Variants of a minibinder against a STAS-like domain-containing protein

The target was a STAS-like domain-containing protein from Gammaproteobacteria.

Target sequence: MKIDVSELIGHTAVSRESGLKLKNILDDAIKNSVTVILDFGSVKIYASPFFNTSIAPYLGEMTIDELKIKMKFENLSTVGKSLLNQVIHNAIEFYAKEEKEQINLEDKVIKGVE

Starting binder sequence: MTIAEKYMKLLQMYEDIKKNHPENTDKIGLFEEMLAQTKLLVKMGASDEDITALLDSYINVAKNEERIIKFV

This is the structural model for those sequences.
Amino acid sequence: MKIDVSELIGHTAVSRESGLKLKNILDDAIKNSVTVILDFGSVKIYASPFFNTSIAPYLGEMTIDELKIKMKFENLSTVGKSLLNQVIHNAIEFYAKEEKEQINLEDKVIKGVE
Amino acid sequence: MTIAEKYMKLLQMYEDIKKNHPENTDKIGLFEEMLAQTKLLVKMGASDEDITALLDSYINVAKNEERIIKFV
Repeated sequence: MKIDVSELIGHTAVSRESGLKLKNILDDAIKNSVTVILDFGSVKIYASPFFNTSIAPYLGEMTIDELKIKMKFENLSTVGKSLLNQVIHNAIEFYAKEEKEQINLEDKVIKGVE
Repeated sequence: MTIAEKYMKLLQMYEDIKKNHPENTDKIGLFEEMLAQTKLLVKMGASDEDITALLDSYINVAKNEERIIKFV
């Protein structure tokens, strides 16, 4: 399945809202396809909030290797690649820290019974 | 920081790399693209929220690119 990103969100991939719009489509697409191809050829401008809401949340439910199989990114500009790589890097750290904090919270509850 | 202060920060980082590391043409080119796209987004009449998000994204990329995993 191949998605023309600009047809869904326009030429500027900047806002959280644009990212959520894409994620709603991707949620359905990844259930119906082994691999989804995202074509950014007509997207001119990118910012991190777009990728933070469209792509990064999948790292809460799958590994980076699973995500690489599920999604392919075509025609990203150099800036677009740099932003996406940074967003993914930060998301890996975020979800690792969130898991640690959940474990720490469970420990505090056990100790608090005392 | 204001939008103007964020833009000047990005511009200063660009001028510093051109002065101190002119051989790093890839990073110079990245800055040139980021500055051009910032100007384009402003010209398009984007909200302050969107311009701020773009500038924050670009400053963060400029600071950290060397240590970021290569997902794409």

Every structure described here, and every gain, loss or tie, was computed rather than measured.

The first variant had isoleucine in place of Val72, the binder's last residue, and was about as good a predicted binder as the starting sequence. Like valine, isoleucine rested against the target's Phe73, Lys81 and Leu84 while its backbone hydrogen-bonded to Asn85. The site apparently had room for an extra carbon but no use for it, so the starting design remained the parent sequence.

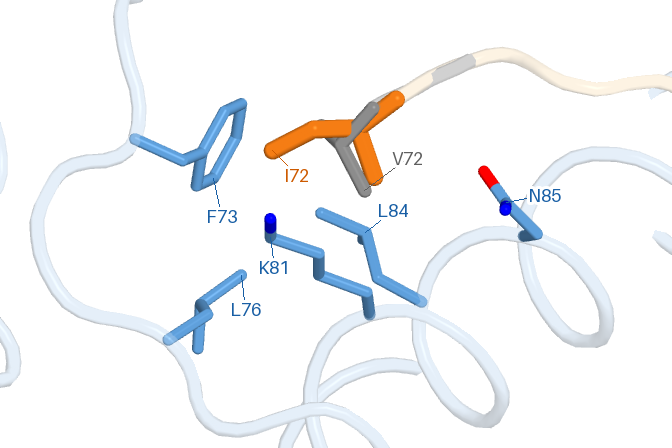
Isoleucine (orange) in place of the binder's Val72 (gray), with target residues Phe73, Leu76, Lys81, Leu84 and Asn85 in blue. Only one of the repeated predictions is pictured each time, with dashes for its possible hydrogen bonds; only those that persist from model to model count as bonds in the text.

Valine in place of Ile69, in the same C-terminal tail of the binder, left the modelled interface about as good as before. Both side chains lay against the target's His89, so this contact did not seem to need isoleucine's full length. The mutation was not kept.

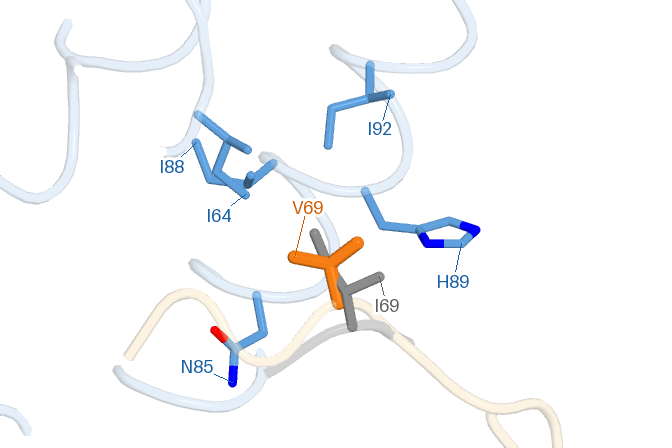
Valine in place of Ile69, with the target's Ile64, Asn85, Ile88, His89 and Ile92.

With histidine in place of Met34, on the binder's second helix, the modelled interface deteriorated. Histidine still touched the target's Val79, but nearby contacts shifted, and the losses included the hydrogen bond from binder Glu33 to target Ser77. A rigid, polar ring may have suited the nonpolar valine less well than a flexible methionine did.

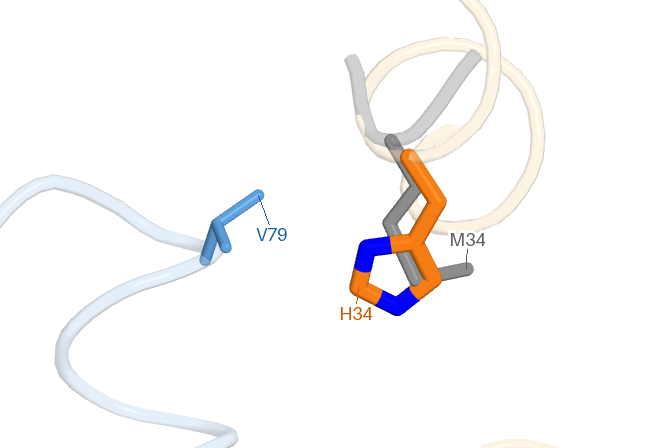
Histidine in place of Met34, beside the target's Val79.

Methionine in place of Leu54, on the binder's third helix, gave a poorer predicted binder. Leucine had touched the target's Ile45 and Ala47, whereas methionine reached only Ala47, and the second helix lost hydrogen bonds to target Ser77 and the backbone of Lys44. The branched leucine, which was retained, probably helped seat both helices.

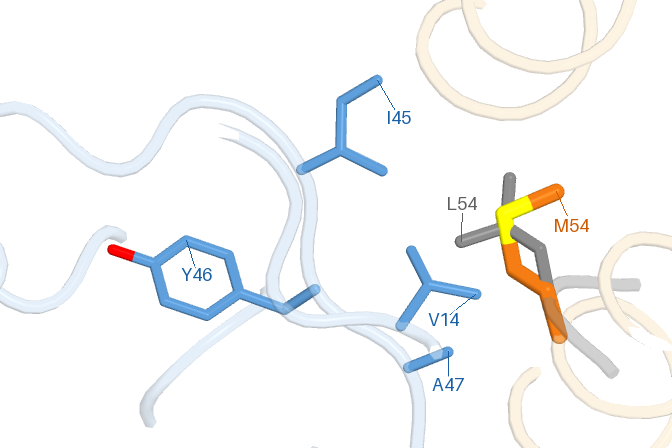
Methionine in place of Leu54, with the target's Val14, Ile45, Tyr46 and Ala47.

A variant with aspartate in place of Phe71, in the tail, was predicted to bind far more weakly. The phenyl ring had occupied a largely hydrophobic pocket formed by the target's Ile64, Leu67, Lys68, Phe73, Leu84 and Ile88. With aspartate, the binder could not be placed reliably on the target. A short, charged side chain would presumably leave that pocket unfilled and be costly to remove from water.

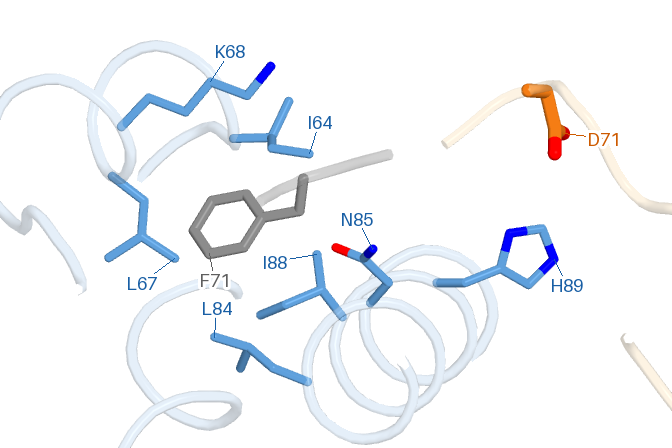
Aspartate in place of Phe71, overlaid on the parent's pose, with target residues including Ile64, Leu67, Leu84 and Ile88.

Tyrosine in place of Gln37, on the second helix, was level with the parent sequence by the score and was not adopted. Glutamine had hydrogen-bonded to the backbone of target Lys44, while tyrosine leaned on target Ile45 and Val79. Hydrogen bonds to the target's Ser77 and Gln86 also disappeared, so the added packing may simply have offset the polar losses.

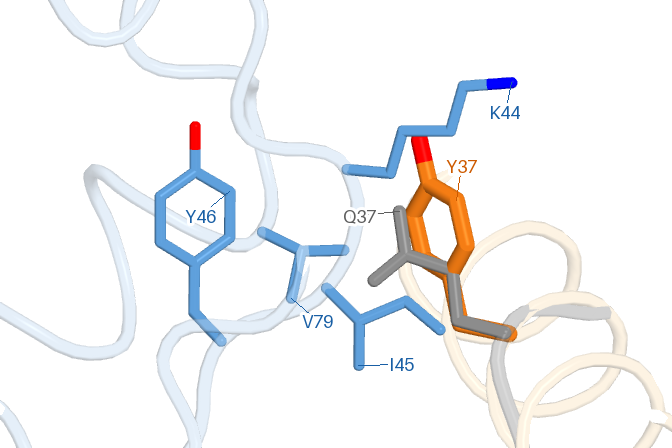
Tyrosine in place of Gln37, with the target's Lys44, Ile45, Tyr46 and Val79.

Histidine in place of Val72 made a much poorer predicted binder. Valine's contacts with the target's Phe73, Lys81 and Leu84 vanished, as did its backbone hydrogen bond to Asn85, and histidine found no lasting partner. Since isoleucine had been tolerated, this site seemed to need an aliphatic side chain and to reject a polar ring.

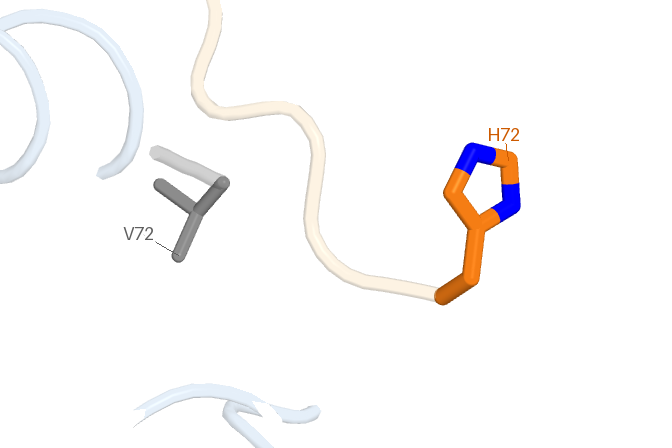
Histidine in place of Val72, with the parent binder overlaid on the variant's pose and no target residue near enough to draw.

The variant carrying leucine in place of Phe71 was inferior by the score, though less so than the aspartate variant. Its backbone hydrogen-bonded to the target's Lys68 and Asn85, but its packing in the pocket shrank to Ile88, and the neighbouring tail residues lost contacts too. Hydrophobic character alone appeared insufficient without the size and flat shape of the ring.

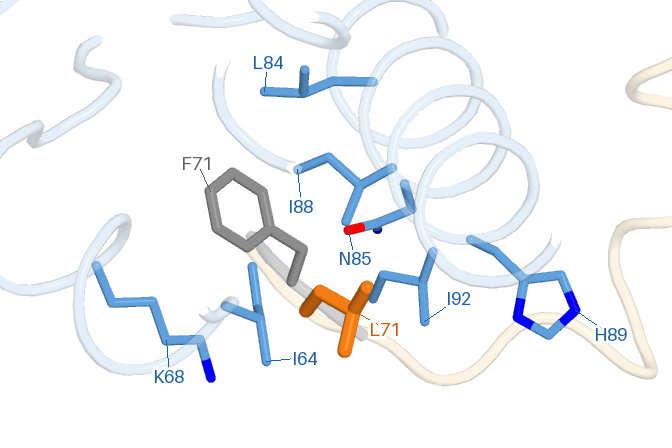
Leucine in place of Phe71, with target residues including Ile64, Lys68, Asn85 and Ile88.

Predicted binding hardly changed with tyrosine in place of Asn60, on the third helix. A backbone hydrogen bond to the target's Gln86 gave way to packing against the same residue. New hydrogen bonds formed elsewhere, to the backbones of target Tyr46 and Val79, but brought no net advantage, and asparagine stayed.

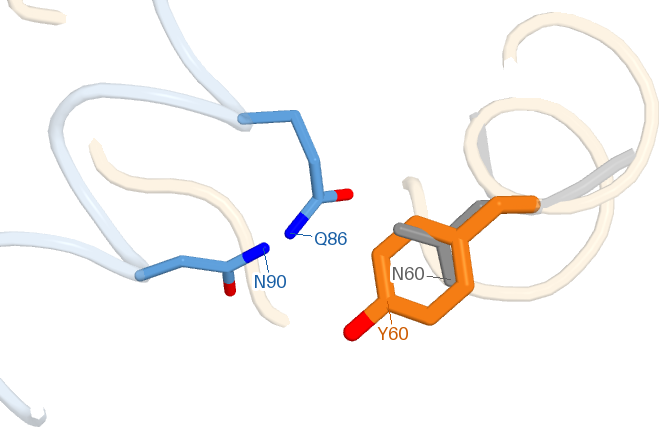
Tyrosine in place of Asn60, near the target's Gln86 and Asn90.

Lysine in place of Phe71 was far inferior by the score. The ring's contacts in the target pocket were gone, and no dependable binding arrangement emerged. With both a positive and a negative side chain faring so badly, the likely problem was putting any charge where a large nonpolar group had been buried.

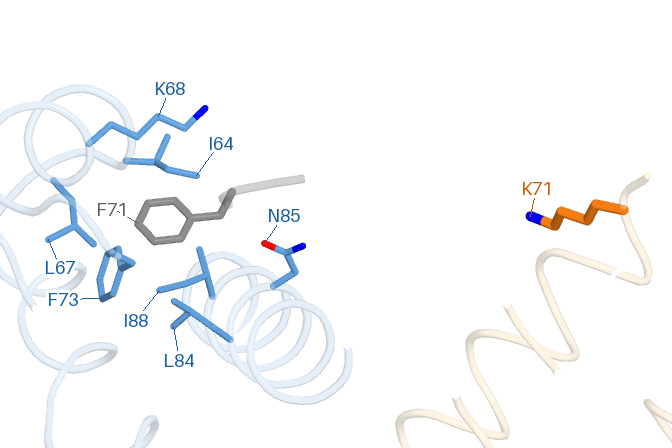
Lysine in place of Phe71, overlaid on the parent's pose, with target residues including Ile64, Phe73, Leu84 and Ile88.

With glycine in place of Ile69, the modelled interface improved, and this variant became the parent sequence. Isoleucine's contact with target His89 was lost, and glycine only grazed Asn85. The binder's Phe71, however, now lay against target Asn85 and His89, giving up Leu67, Lys68 and Phe73. Isoleucine and valine both branch close to the backbone and restrict it, so glycine's freedom may have let the tail settle more comfortably.

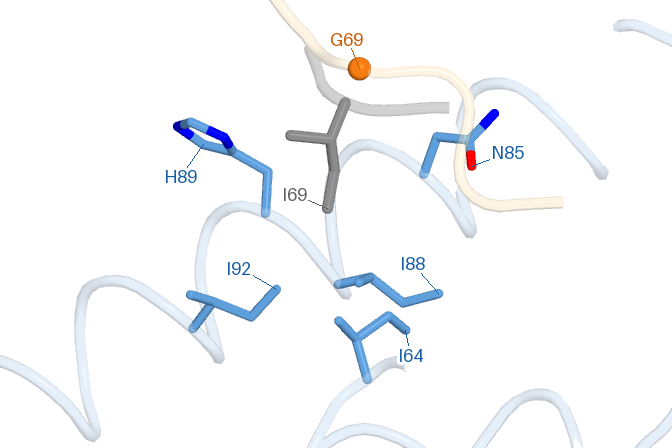
Glycine in place of Ile69, with the target's Ile64, Asn85, Ile88, His89 and Ile92.

Glutamine in place of Ile68, the adjacent tail residue, was predicted to bind more weakly than the new parent sequence. Isoleucine had spanned the target's Asn85, Gln86 and His89. Glutamine kept only Gln86, although it added a hydrogen bond to that residue's backbone. Broad coverage of this target helix seemed to be worth more than the new polar contact.

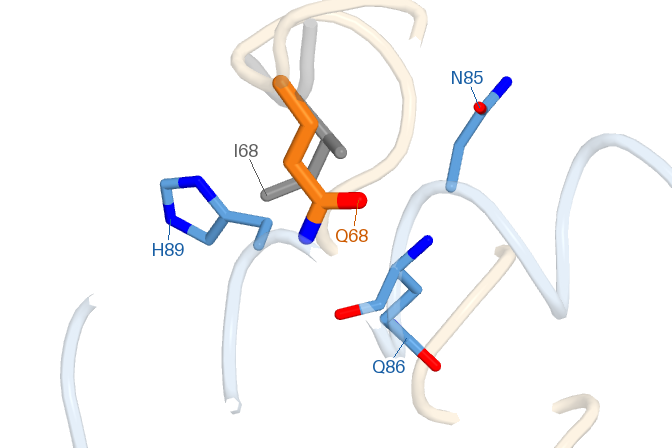
Glutamine in place of Ile68, with the target's Asn85, Gln86 and His89.

Tyrosine in place of Glu65, on the third helix, produced a better predicted binder and was carried forward. Either side chain merely brushed the target's Ser82, so direct contacts did not explain the gain. The effect may have been indirect, since binder Val61 gained packing against target Gln86 and binder Asn64 formed a hydrogen bond to it.

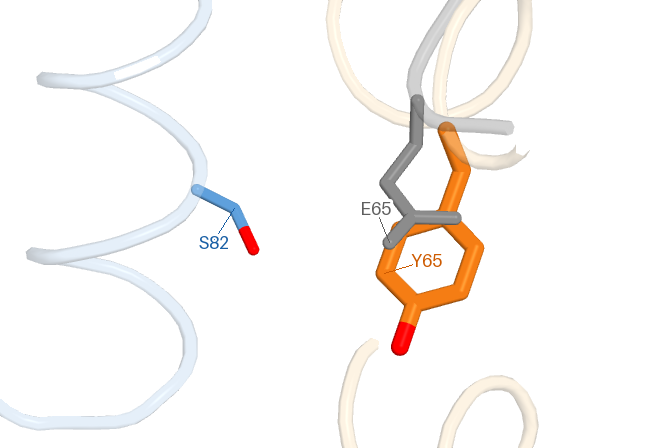
Tyrosine in place of Glu65, near the target's Ser82.

Leucine in place of Met34 caused the modelled interface to deteriorate. Contact with target Val79 persisted, but binder Leu30 left target Thr78, and binder Glu33 lost its hydrogen bonds to Ser77 and the backbone of Val79. Because nonpolar leucine fell short just as histidine had, methionine's slender, flexible shape probably mattered, perhaps by letting its neighbours approach the target.

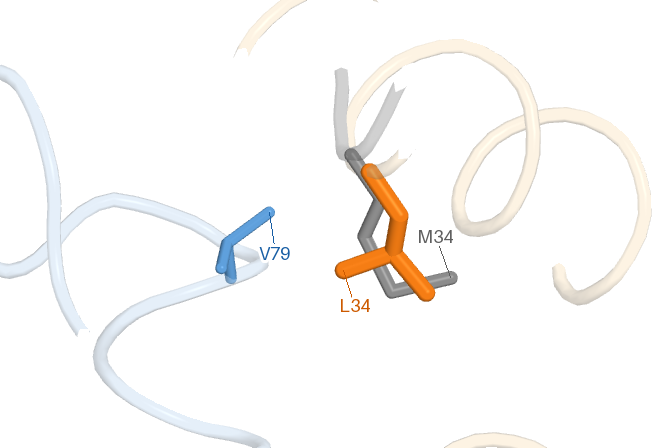
Leucine in place of Met34, beside the target's Val79.

The variant with phenylalanine in place of Tyr58, on the third helix, was superior by the score and became the parent sequence. Tyrosine had touched the target's Val79 and Leu83, and phenylalanine kept Val79. The binder's Glu33 and Gln37 gained hydrogen bonds to the backbones of target Thr78 and Tyr46, respectively, although binder Leu54 and Asn64 lost contacts. Removing the hydroxyl may have spared a polar group from burial in a mostly nonpolar patch.

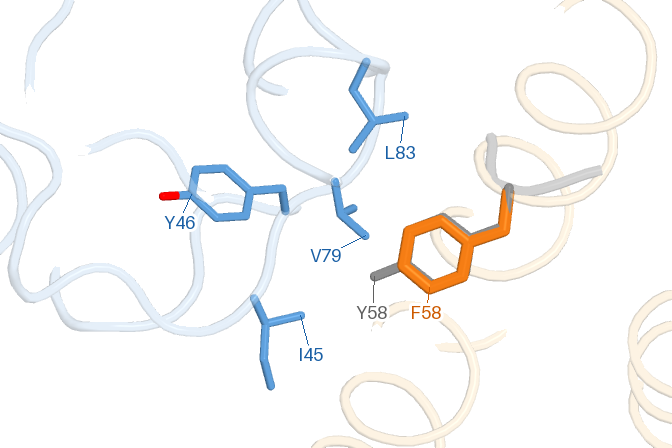
Phenylalanine in place of Tyr58, with the target's Ile45, Tyr46, Val79 and Leu83.

Arginine in place of Asn60 made neither a better nor a poorer predicted binder, and was set aside. Asparagine had by now both touched and hydrogen-bonded to target Gln86, whereas arginine only touched it. Together with the tyrosine variant, this suggested that hydrogen bonds from position 60 contributed little.

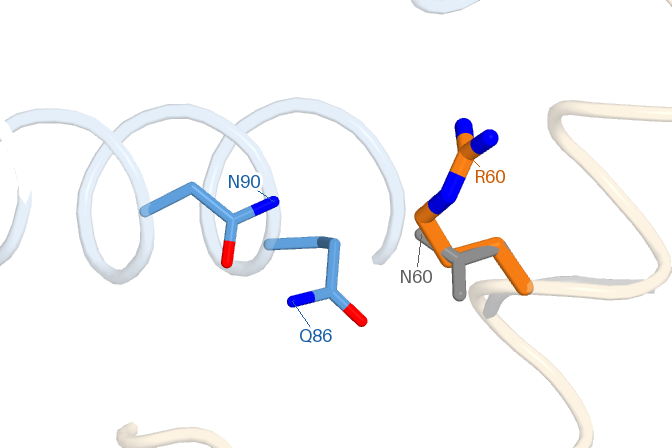
Arginine in place of Asn60, near the target's Gln86 and Asn90.

In the tail, arginine in place of Lys70 left predicted binding essentially unchanged, and lysine was retained. Each made only glancing contact with the target's Asn85. Exchanging one long, positive side chain for another at so peripheral a position apparently altered little.

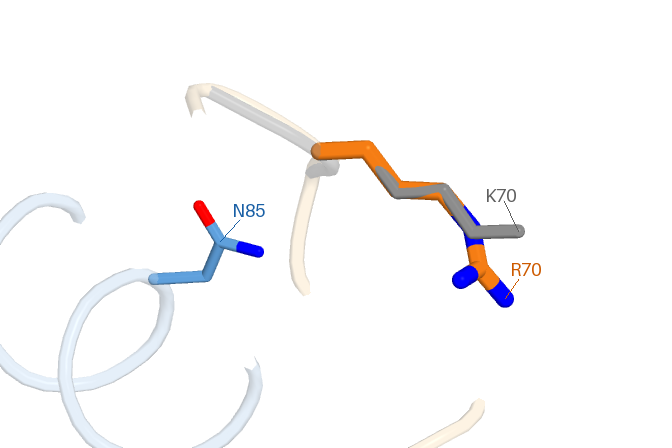
Arginine in place of Lys70, near the target's Asn85.

With asparagine in place of Val61, on the third helix, the binder was predicted to bind more tightly, and the mutation was kept. Asparagine preserved valine's packing against target Ser82 and Leu83 and its backbone hydrogen bond to Gln86. It also added hydrogen bonds to the side chain and backbone of Ser82 and to Gln86, while binder Asn60 lost its own to Gln86. A small amide likely matched this partly polar surface better than a hydrocarbon could.

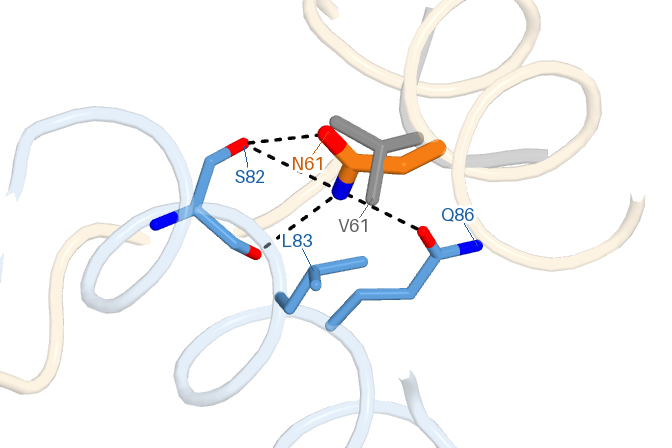
Asparagine in place of Val61, with the target's Ser82, Leu83 and Gln86.

That variant was the best overall and a far better predicted binder than the starting design. It combined phenylalanine in place of Tyr58, asparagine in place of Val61, tyrosine in place of Glu65 and glycine in place of Ile69.

Final binder sequence: MTIAEKYMKLLQMYEDIKKNHPENTDKIGLFEEMLAQTKLLVKMGASDEDITALLDSFINNAKNYERIGKFV

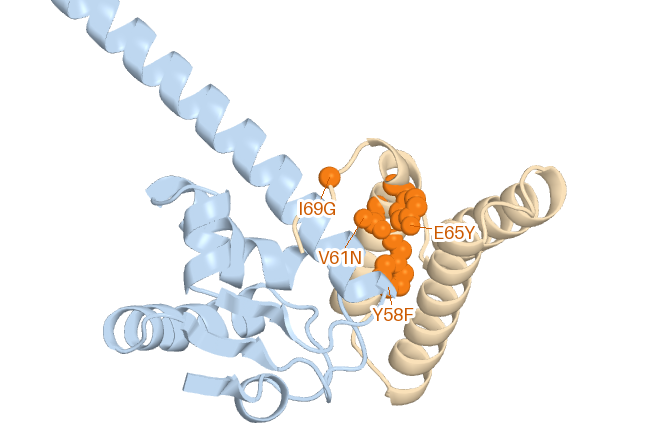
The final complex, with the target in pale blue, the binder in pale orange and the side chains that differ from the start as orange spheres.

The predictions favored, above all, a hydrophobic anchor at the end of the binder's tail. This meant phenylalanine at position 71, against target Ile64 and Ile88, and valine or isoleucine at 72, against target Phe73 and Leu84, with the backbone of both positions hydrogen-bonded to target Asn85. Leading into that anchor, they favored isoleucine at 68 and a flexible glycine at 69.

Along the binder's helices, they favored methionine at 34 and phenylalanine at 58 around target Val79, leucine at 54 on target Ala47, and a small amide at 61 to bond with target Ser82 and Gln86. Tyrosine was preferred to glutamate at 65 for less clear reasons, while positions 37, 60 and 70 tolerated the mutations tried. The changes to avoid most were a charge at 71 and histidine at 72, followed by leucine at 71, glutamine at 68, methionine at 54, and histidine or leucine at 34.